The target is phosphoribosylformylglycinamidine synthase from Archaea, possibly a single domain of it.

Target sequence: MSTVEMVVGLKIPDGTALSAKQALREMGFAELGGLARYAYYSFDIEGDAGQFREKISDADILVNANKHTVSFEVPTEGTSVLVQDREKPIGLMNTLRERLGMKEIRGMDAGTLWVLSIEGNARKESARKMAEELLANVHYQRYTVM

Starting minibinder sequence: DEIIVRVAYDAAEFVAAFRELKRRAAEAIARDPSARPSITVQFGPRDDGTPDAVIEFRGPPPPR

This is the structural model for those sequences.
Amino acid sequence: MSTVEMVVGLKIPDGTALSAKQALREMGFAELGGLARYAYYSFDIEGDAGQFREKISDADILVNANKHTVSFEVPTEGTSVLVQDREKPIGLMNTLRERLGMKEIRGMDAGTLWVLSIEGNARKESARKMAEELLANVHYQRYTVM
Amino acid sequence: DEIIVRVAYDAAEFVAAFRELKRRAAEAIARDPSARPSITVQFGPRDDGTPDAVIEFRGPPPPR
């Protein structure tokens, strides 16, 4: 059993990320110099991870090759906030397993990965405050600062 | 529950509306710790004439 992480971004400038950055700066987070957004997926799989990466990157419900970039490496530069629903994405997992035939998926998580360019010191504390203030919906989501 | 939808066309409008609705959610939880108010935010693409954000609040109505 292995875990495969996948991040999906836009090939064009991300208007949602720009609006979120401007909102955070208006809230007083002047230290926020940049904000990128990715769809995040984590899969617990049985079988070959390399074969799975090839299959999952072709799954049309997750990735549109005309609009999206795909990476199997979570960005490590800067500070990141991973926001995930508290409830597991059962519907999406069932679609991948049953309709797309990806029965090797034994578990799955999904979320949004925000990559923050934060100026100054105390970057993780600033990121935590931004998650609490805006990036996470505290009633339905949890977040992790990395 | 009541549903409140706010539309914001810039960051200042968004922040004002969002903070108001967060305050309303906090007050609902203070009155009833079992309450489950929700705030959903959808930021739009930056096109002319489209909202910058749409905010939906769902939660108990305030007391009279």

All structures and outcomes below were computed rather than measured, and remain unverified predictions.

## Round 1

Mutating the binder's Gly44 to Phe, in strand 2, left predicted binding essentially unchanged. Glycine had only grazed target Gly15, Thr16 and Ser19, and the new ring found no lasting partner. Contacts elsewhere were both gained and lost, and the starting design remained the template.

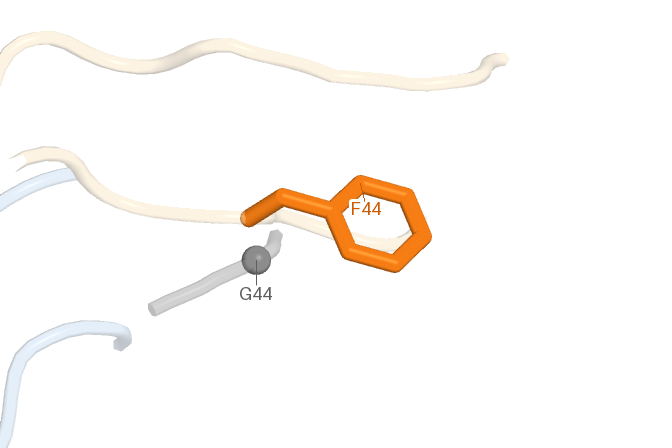
Gly44 to Phe, with no target residue close enough to draw; close-ups show old side chains in gray, new ones in orange and target residues in blue. Each close-up shows one of several predicted models, with close polar atoms joined by dashes; the description keeps to bonds found in a majority of the models.

## Round 2

Phe14 to Leu in helix 1 and Phe43 to Met in strand 2 together caused a large predicted loss. In the template, Phe14 lay against target Ala23, Met27 and Leu134, while Phe43 covered Thr16, Ser19, Ala20, Ala23 and Leu134. The variant could not be placed reliably and was dropped. The smaller side chains may have underfilled this largely nonpolar patch, although their effects could not be separated.

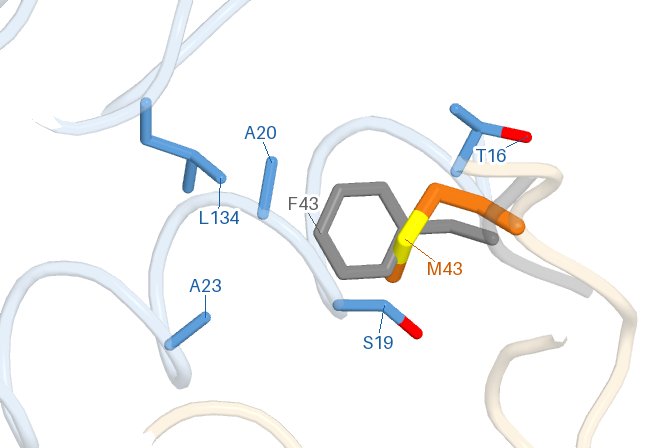
Phe43 to Met, overlaid on the earlier pose, with target Thr16, Ser19, Ala20, Ala23 and Leu134.

## Round 3

Asp10 to Thr, in a binder loop, ranked about level with the template and was not kept. Neither residue made sustained contact with the target. A salt bridge from binder Lys22 to target Glu133 disappeared without evident cost.

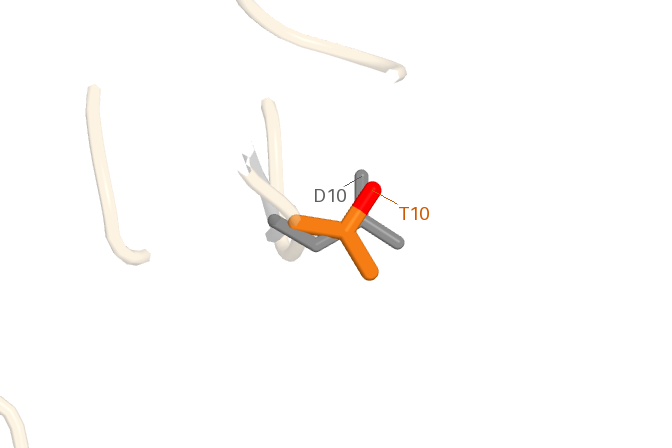
Asp10 to Thr, with no target residue within drawing range.

## Round 4

Ala53 to Tyr, in strand 3, produced a predicted gain and became the template. Alanine had not engaged the target, whereas tyrosine rested against target Ser19 and Ala23 and hydrogen-bonded to the Ser19 backbone. Binder Phe43 gave up its contact with Ala23, and binder Ala12 reached target Glu26. Tyrosine probably suited this helix face because its ring could cover small side chains while its hydroxyl could reach exposed backbone.

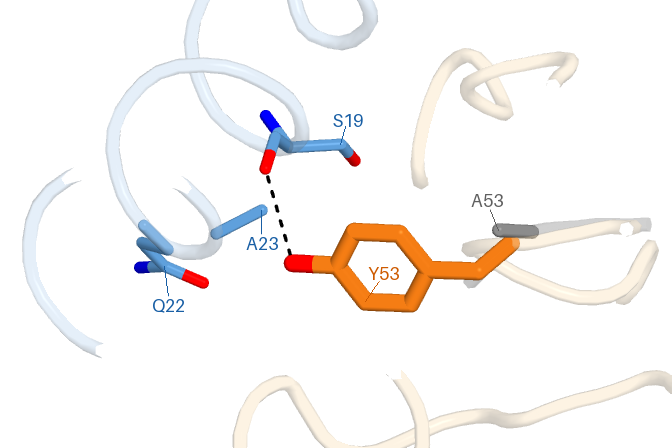
Ala53 to Tyr beside target Ser19, Gln22 and Ala23.

## Round 5

With Arg46 to Trp in strand 2 and Tyr53 to Ser in strand 3, predicted binding was sharply reduced. Arginine had touched target Gly15 and Leu18 and hydrogen-bonded to Ser19 and Gln22, while tyrosine had covered Ser19 and Ala23. No dependable binding pose emerged, and the pair was discarded. Losing the ring at 53, replacing a flexible hydrogen-bond donor at 46, or both could have been responsible.

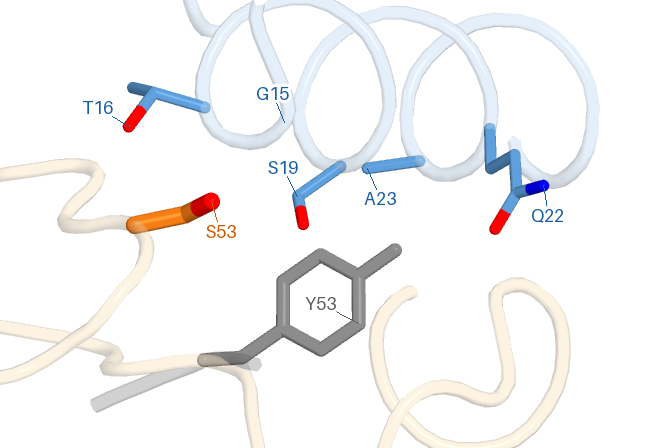
Tyr53 to Ser, superimposed on the earlier pose, near target Ser19, Gln22 and Ala23.

## Round 6

Ile39 to Ala with Phe43 to Thr, both in strand 2, ranked far lower and was rejected. Position 39 lost its backbone hydrogen bond to target Asn137. Thr43 formed hydrogen bonds with target Thr16 and still touched Ser19, but no longer reached Ala20 or Leu134. Binder Arg46 also lost its bond to target Ser19. The new polar contacts apparently could not offset these combined losses.

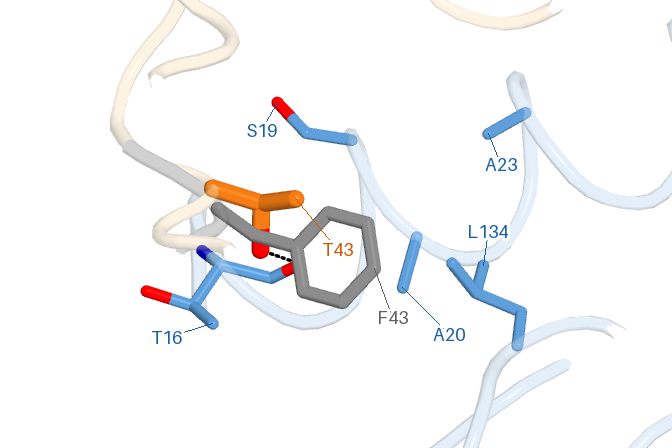
Phe43 to Thr among target Thr16, Ser19, Ala20, Ala23 and Leu134.

## Round 7

Pro45 to Leu, in strand 2, improved predicted binding and was carried forward. Proline had only brushed target Gly15 and Thr16, but leucine settled against Gly15 and Leu18, plausibly because a longer nonpolar side chain could fill the space above the glycine. Binder Arg46 withdrew from this area. Elsewhere, binder Arg19 and Lys22 gained polar contacts with target Glu133, and binder Arg36 formed a backbone hydrogen bond to target Tyr140.

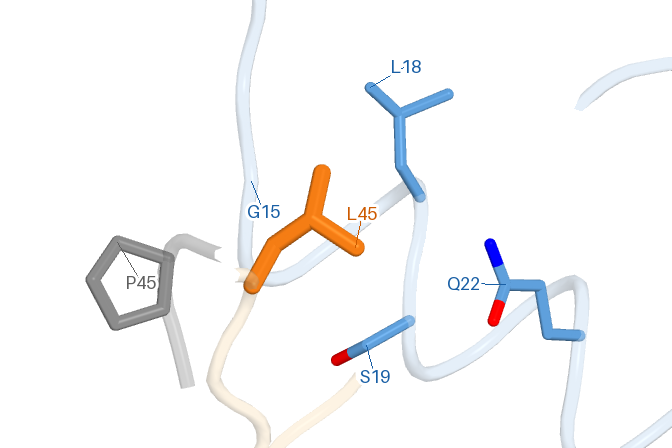
Pro45 to Leu, with the old binder laid onto the new pose, near target Gly15, Leu18, Ser19 and Gln22.

## Round 8

Lys22 to Glu and Ile29 to Lys, both in helix 1, had little net predicted effect and were not retained. Position 22 lost its hydrogen bond to the backbone of target Glu133, and position 29 lost a marginal contact with target His139. Binder Arg19 and Arg36 also lost hydrogen bonds, suggesting that these polar contacts were dispensable here.

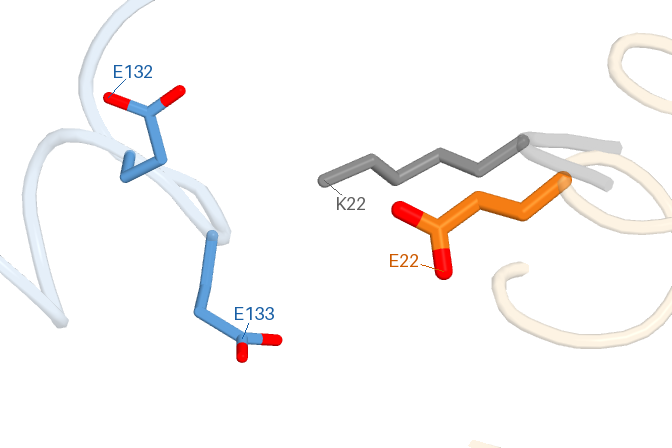
Lys22 to Glu near target Glu132 and Glu133.

## Round 9

Val15 to Tyr, in helix 1, was expected to hurt binding, so valine stayed. Both side chains lay against target Glu26 and Met27. With tyrosine, however, binder Arg19 lost its hydrogen bond to the Met27 backbone and its salt bridge to target Glu133. The bulkier ring may have disturbed the local fit while gaining no new partner.

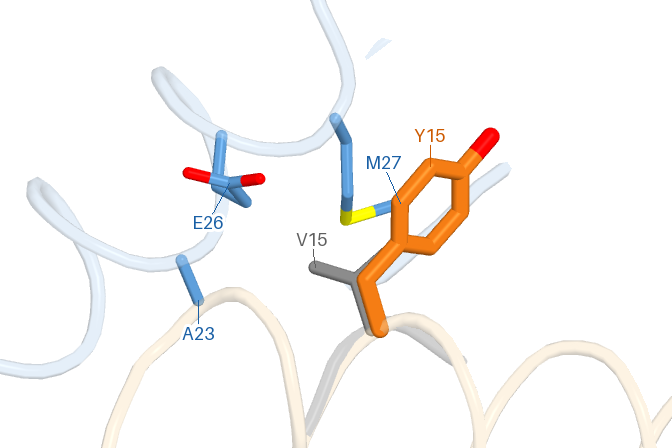
Val15 to Tyr beside target Ala23, Glu26 and Met27.

## Round 10

A large predicted loss followed Lys22 to Arg in helix 1 combined with Phe43 to Val in strand 2. Lysine had bonded to the backbone of target Glu133, and phenylalanine had spanned target Thr16, Ser19, Ala20 and Leu134. The variant's placement was uncertain, and it was dropped. Since position 22 had tolerated glutamate in round 8, removal of the ring was the likelier cause, though it was not tested alone.

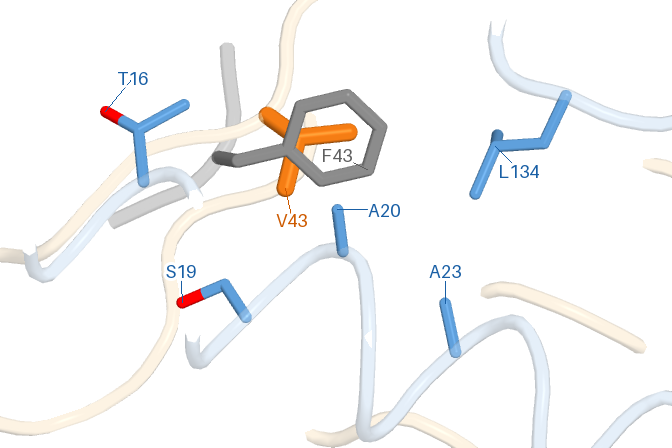
Phe43 to Val with target Thr16, Ser19, Ala20, Ala23 and Leu134.

## Round 11

Pro37 to Val in a loop and Ile39 to Val in strand 2 left the ranking about the same, and the template stood. Where proline had only skimmed target Tyr140, Val37 made a backbone hydrogen bond, but binder Arg36 lost its own. Val39 preserved the backbone bond to target Asn137. The result was consistent with a simple exchange of main-chain contacts.

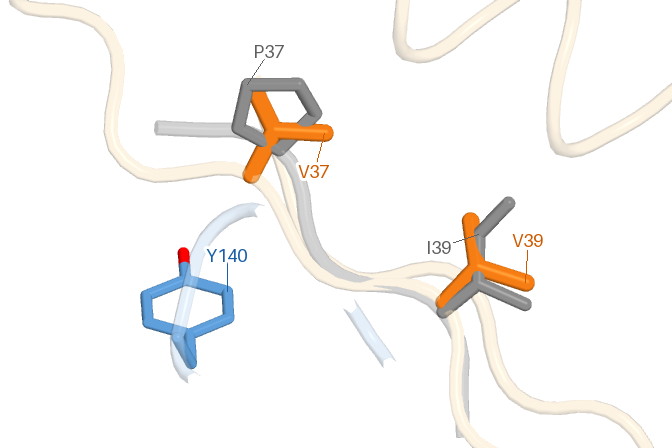
Pro37 to Val and Ile39 to Val, with target Tyr140.

## Round 12

Ala25 to Glu together with Ala26 to Asp, in helix 1, ranked higher and formed the new template. Neither alanine had held a target contact. Glu25 hydrogen-bonded to target Asn137 and leaned against His139, while Asp26 hydrogen-bonded to His139. Carboxylates can accept hydrogen bonds from asparagine and histidine, which may explain the pair's benefit. It came despite binder Arg19 and Lys22 releasing target Glu133, and binder Arg36 losing its bond to target Tyr140.

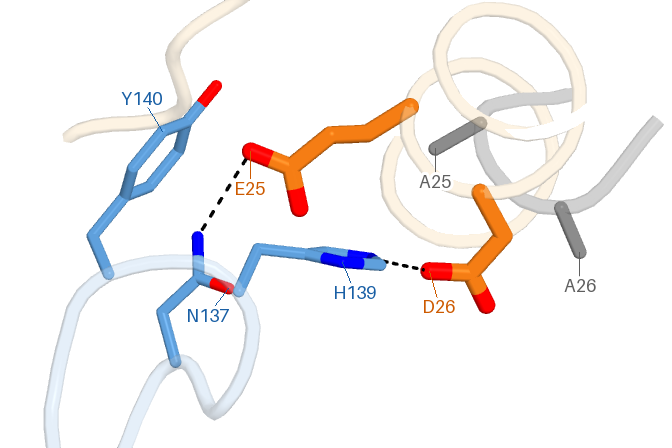
Ala25 to Glu and Ala26 to Asp near target Asn137, His139 and Tyr140.

## Round 13

Predicted binding was reduced by Phe18 to Leu, in helix 1, and the mutation was rejected. The ring had sat against target Met27 and Leu134, which leucine only grazed, probably leaving this hydrophobic patch underfilled. Binder Arg19 also lost its bond to the Met27 backbone. New hydrogen bonds from binder Lys22 to the backbone of target Glu132 and Glu133 did not compensate.

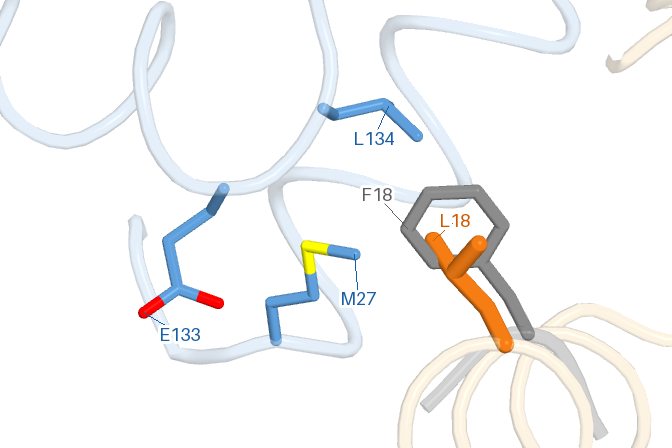
Phe18 to Leu facing target Met27, Glu133 and Leu134.

## Round 14

Asp52 to Thr, in strand 3, was predicted to be roughly neutral and was not adopted. Aspartate had no persistent target contact in this template, and threonine made only a glancing one with target Ser19. Neighboring binder Pro51 also came to rest on Ser19, to little effect.

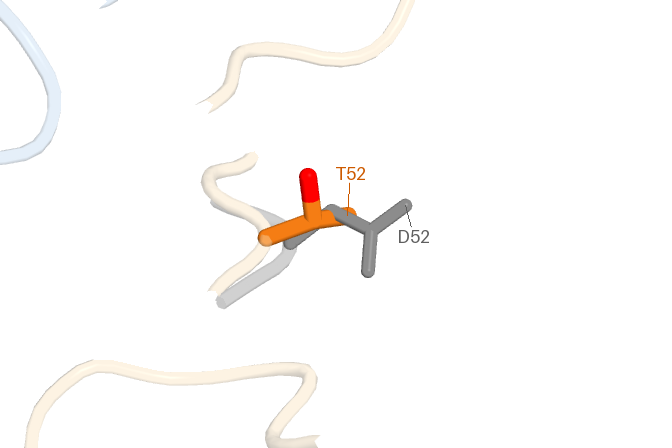
Asp52 to Thr, with no target residue near enough to show.

## Round 15

Phe18 to Met, in helix 1, ranked far lower, and phenylalanine was retained. Methionine kept only faint contact with target Met27 and Leu134, although binder Lys22 again bonded to the backbone of target Glu132 and Glu133. Together with round 13, this suggested that the site favored a broad, rigid ring over hydrophobicity alone. The contacts did not explain why methionine fared worse than leucine.

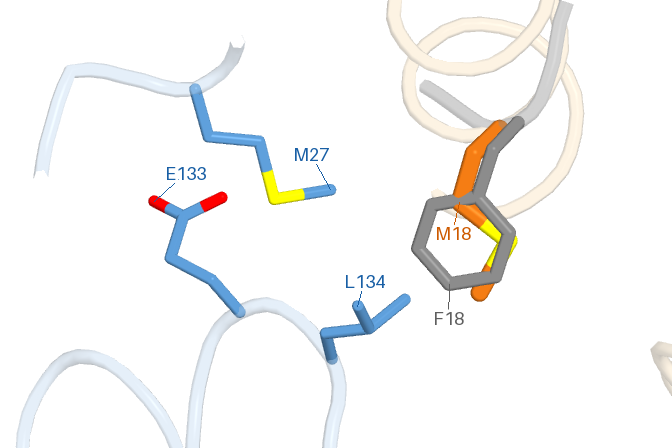
Phe18 to Met facing target Met27, Glu133 and Leu134.

## Round 16

Combining Ala8 to Glu in strand 1 with Asp52 to Thr in strand 3 made no appreciable difference to predicted binding. Position 8 stayed clear of the target. Thr52 gained a backbone hydrogen bond to target Ser19, and binder Lys22 bonded to the backbone of target Glu132 and Glu133. Extra hydrogen bonds were again insufficient, and the template was unchanged.

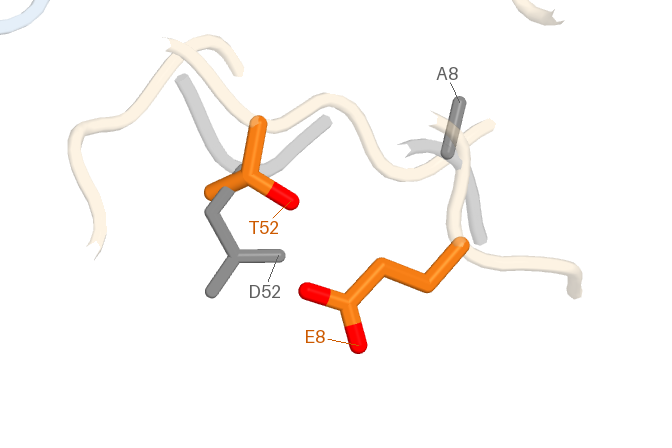
Ala8 to Glu and Asp52 to Thr, with no target residue close enough to appear.

## Round 17

Ile39 to Leu in strand 2 with Asp52 to Thr in strand 3 gave a predicted gain, and both entered the template. Neither original residue was consistently engaging the target, and their replacements only brushed target Asn137 and Ser19, respectively. Binder Lys22 bonded to the backbone of target Glu132, and binder Pro51 met Ser19. Because Thr52 alone had been neutral, the gain pointed to Leu39 or the combination, but these contacts offered no clear explanation.

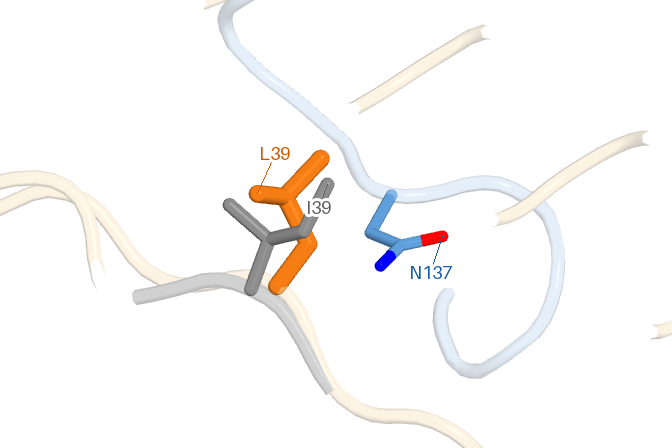
Ile39 to Leu near target Asn137.

## Round 18

Arg36 to Ala in a loop, paired with Phe43 to His in strand 2, was expected to hurt and was not kept. Position 36 remained only loosely in touch with target Tyr140. His43 preserved the backbone hydrogen bond to target Thr16 and contacts with Thr16, Ala20 and Leu134, but lost Ser19. Its smaller, more polar ring may have suited this patch less well, although a contribution from Ala36 could not be excluded.

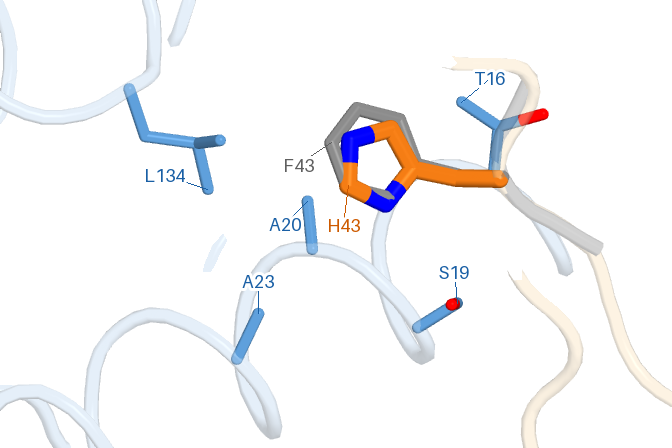
Phe43 to His among target Thr16, Ser19, Ala20, Ala23 and Leu134.

## Round 19

Ile29 to Val, in helix 1, ranked alongside the template and did not replace it. Both side chains rested against target His139, so isoleucine's extra carbon appeared to matter little.

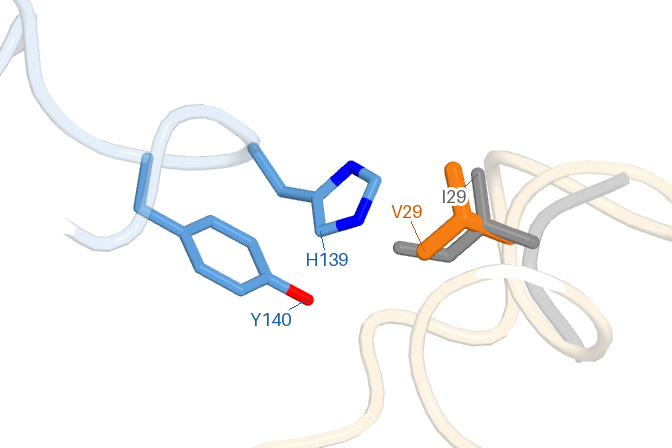
Ile29 to Val beside target His139 and Tyr140.

## Design outcome and target preferences

The round 17 template was the best design overall, ranking far higher than the start with a confidently predicted interface. It carried Ala25 to Glu, Ala26 to Asp, Ile39 to Leu, Pro45 to Leu, Asp52 to Thr and Ala53 to Tyr.

Final sequence: DEIIVRVAYDAAEFVAAFRELKRREDEAIARDPSARPSLTVQFGLRDDGTPTYVIEFRGPPPPR

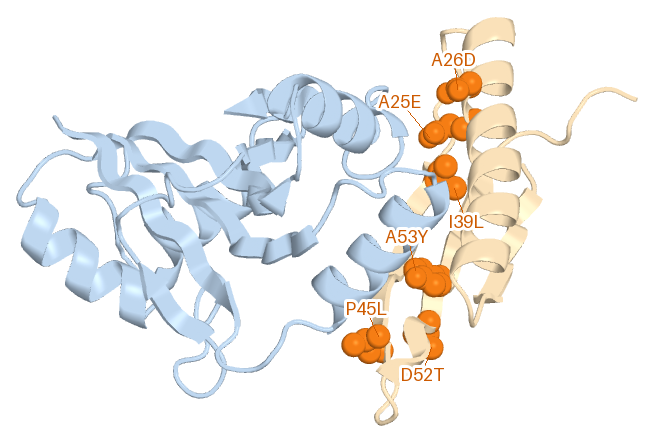
The final complex, with the target in pale blue, the binder in pale orange and side chains that differ from the start as orange spheres.

The predictions favored an aromatic core over the target's Ala20, Ala23, Met27 and Leu134, supplied by binder Phe14, Phe18 and Phe43. The evidence was most direct for Phe18. Every variant lacking Phe43 ranked lower, but each carried a second mutation, as did the only test of Phe14.

Around this core, the predictions favored compact valine at binder position 15 against target Glu26 and Met27, leucine at 45 over target Gly15 and Leu18, and tyrosine at 53 over target Ser19 and Ala23. They also favored an acidic pair at binder positions 25 and 26 facing target Asn137 and His139 and, for less clear reasons, Leu39 alongside Thr52. Binder positions 8, 10, 22, 29, 37 and 44 tolerated at least one substitution.

The changes to avoid, on these predictions, were shrinking the core rings, placing a bulky ring at position 15, and trading nonpolar coverage for additional hydrogen bonds.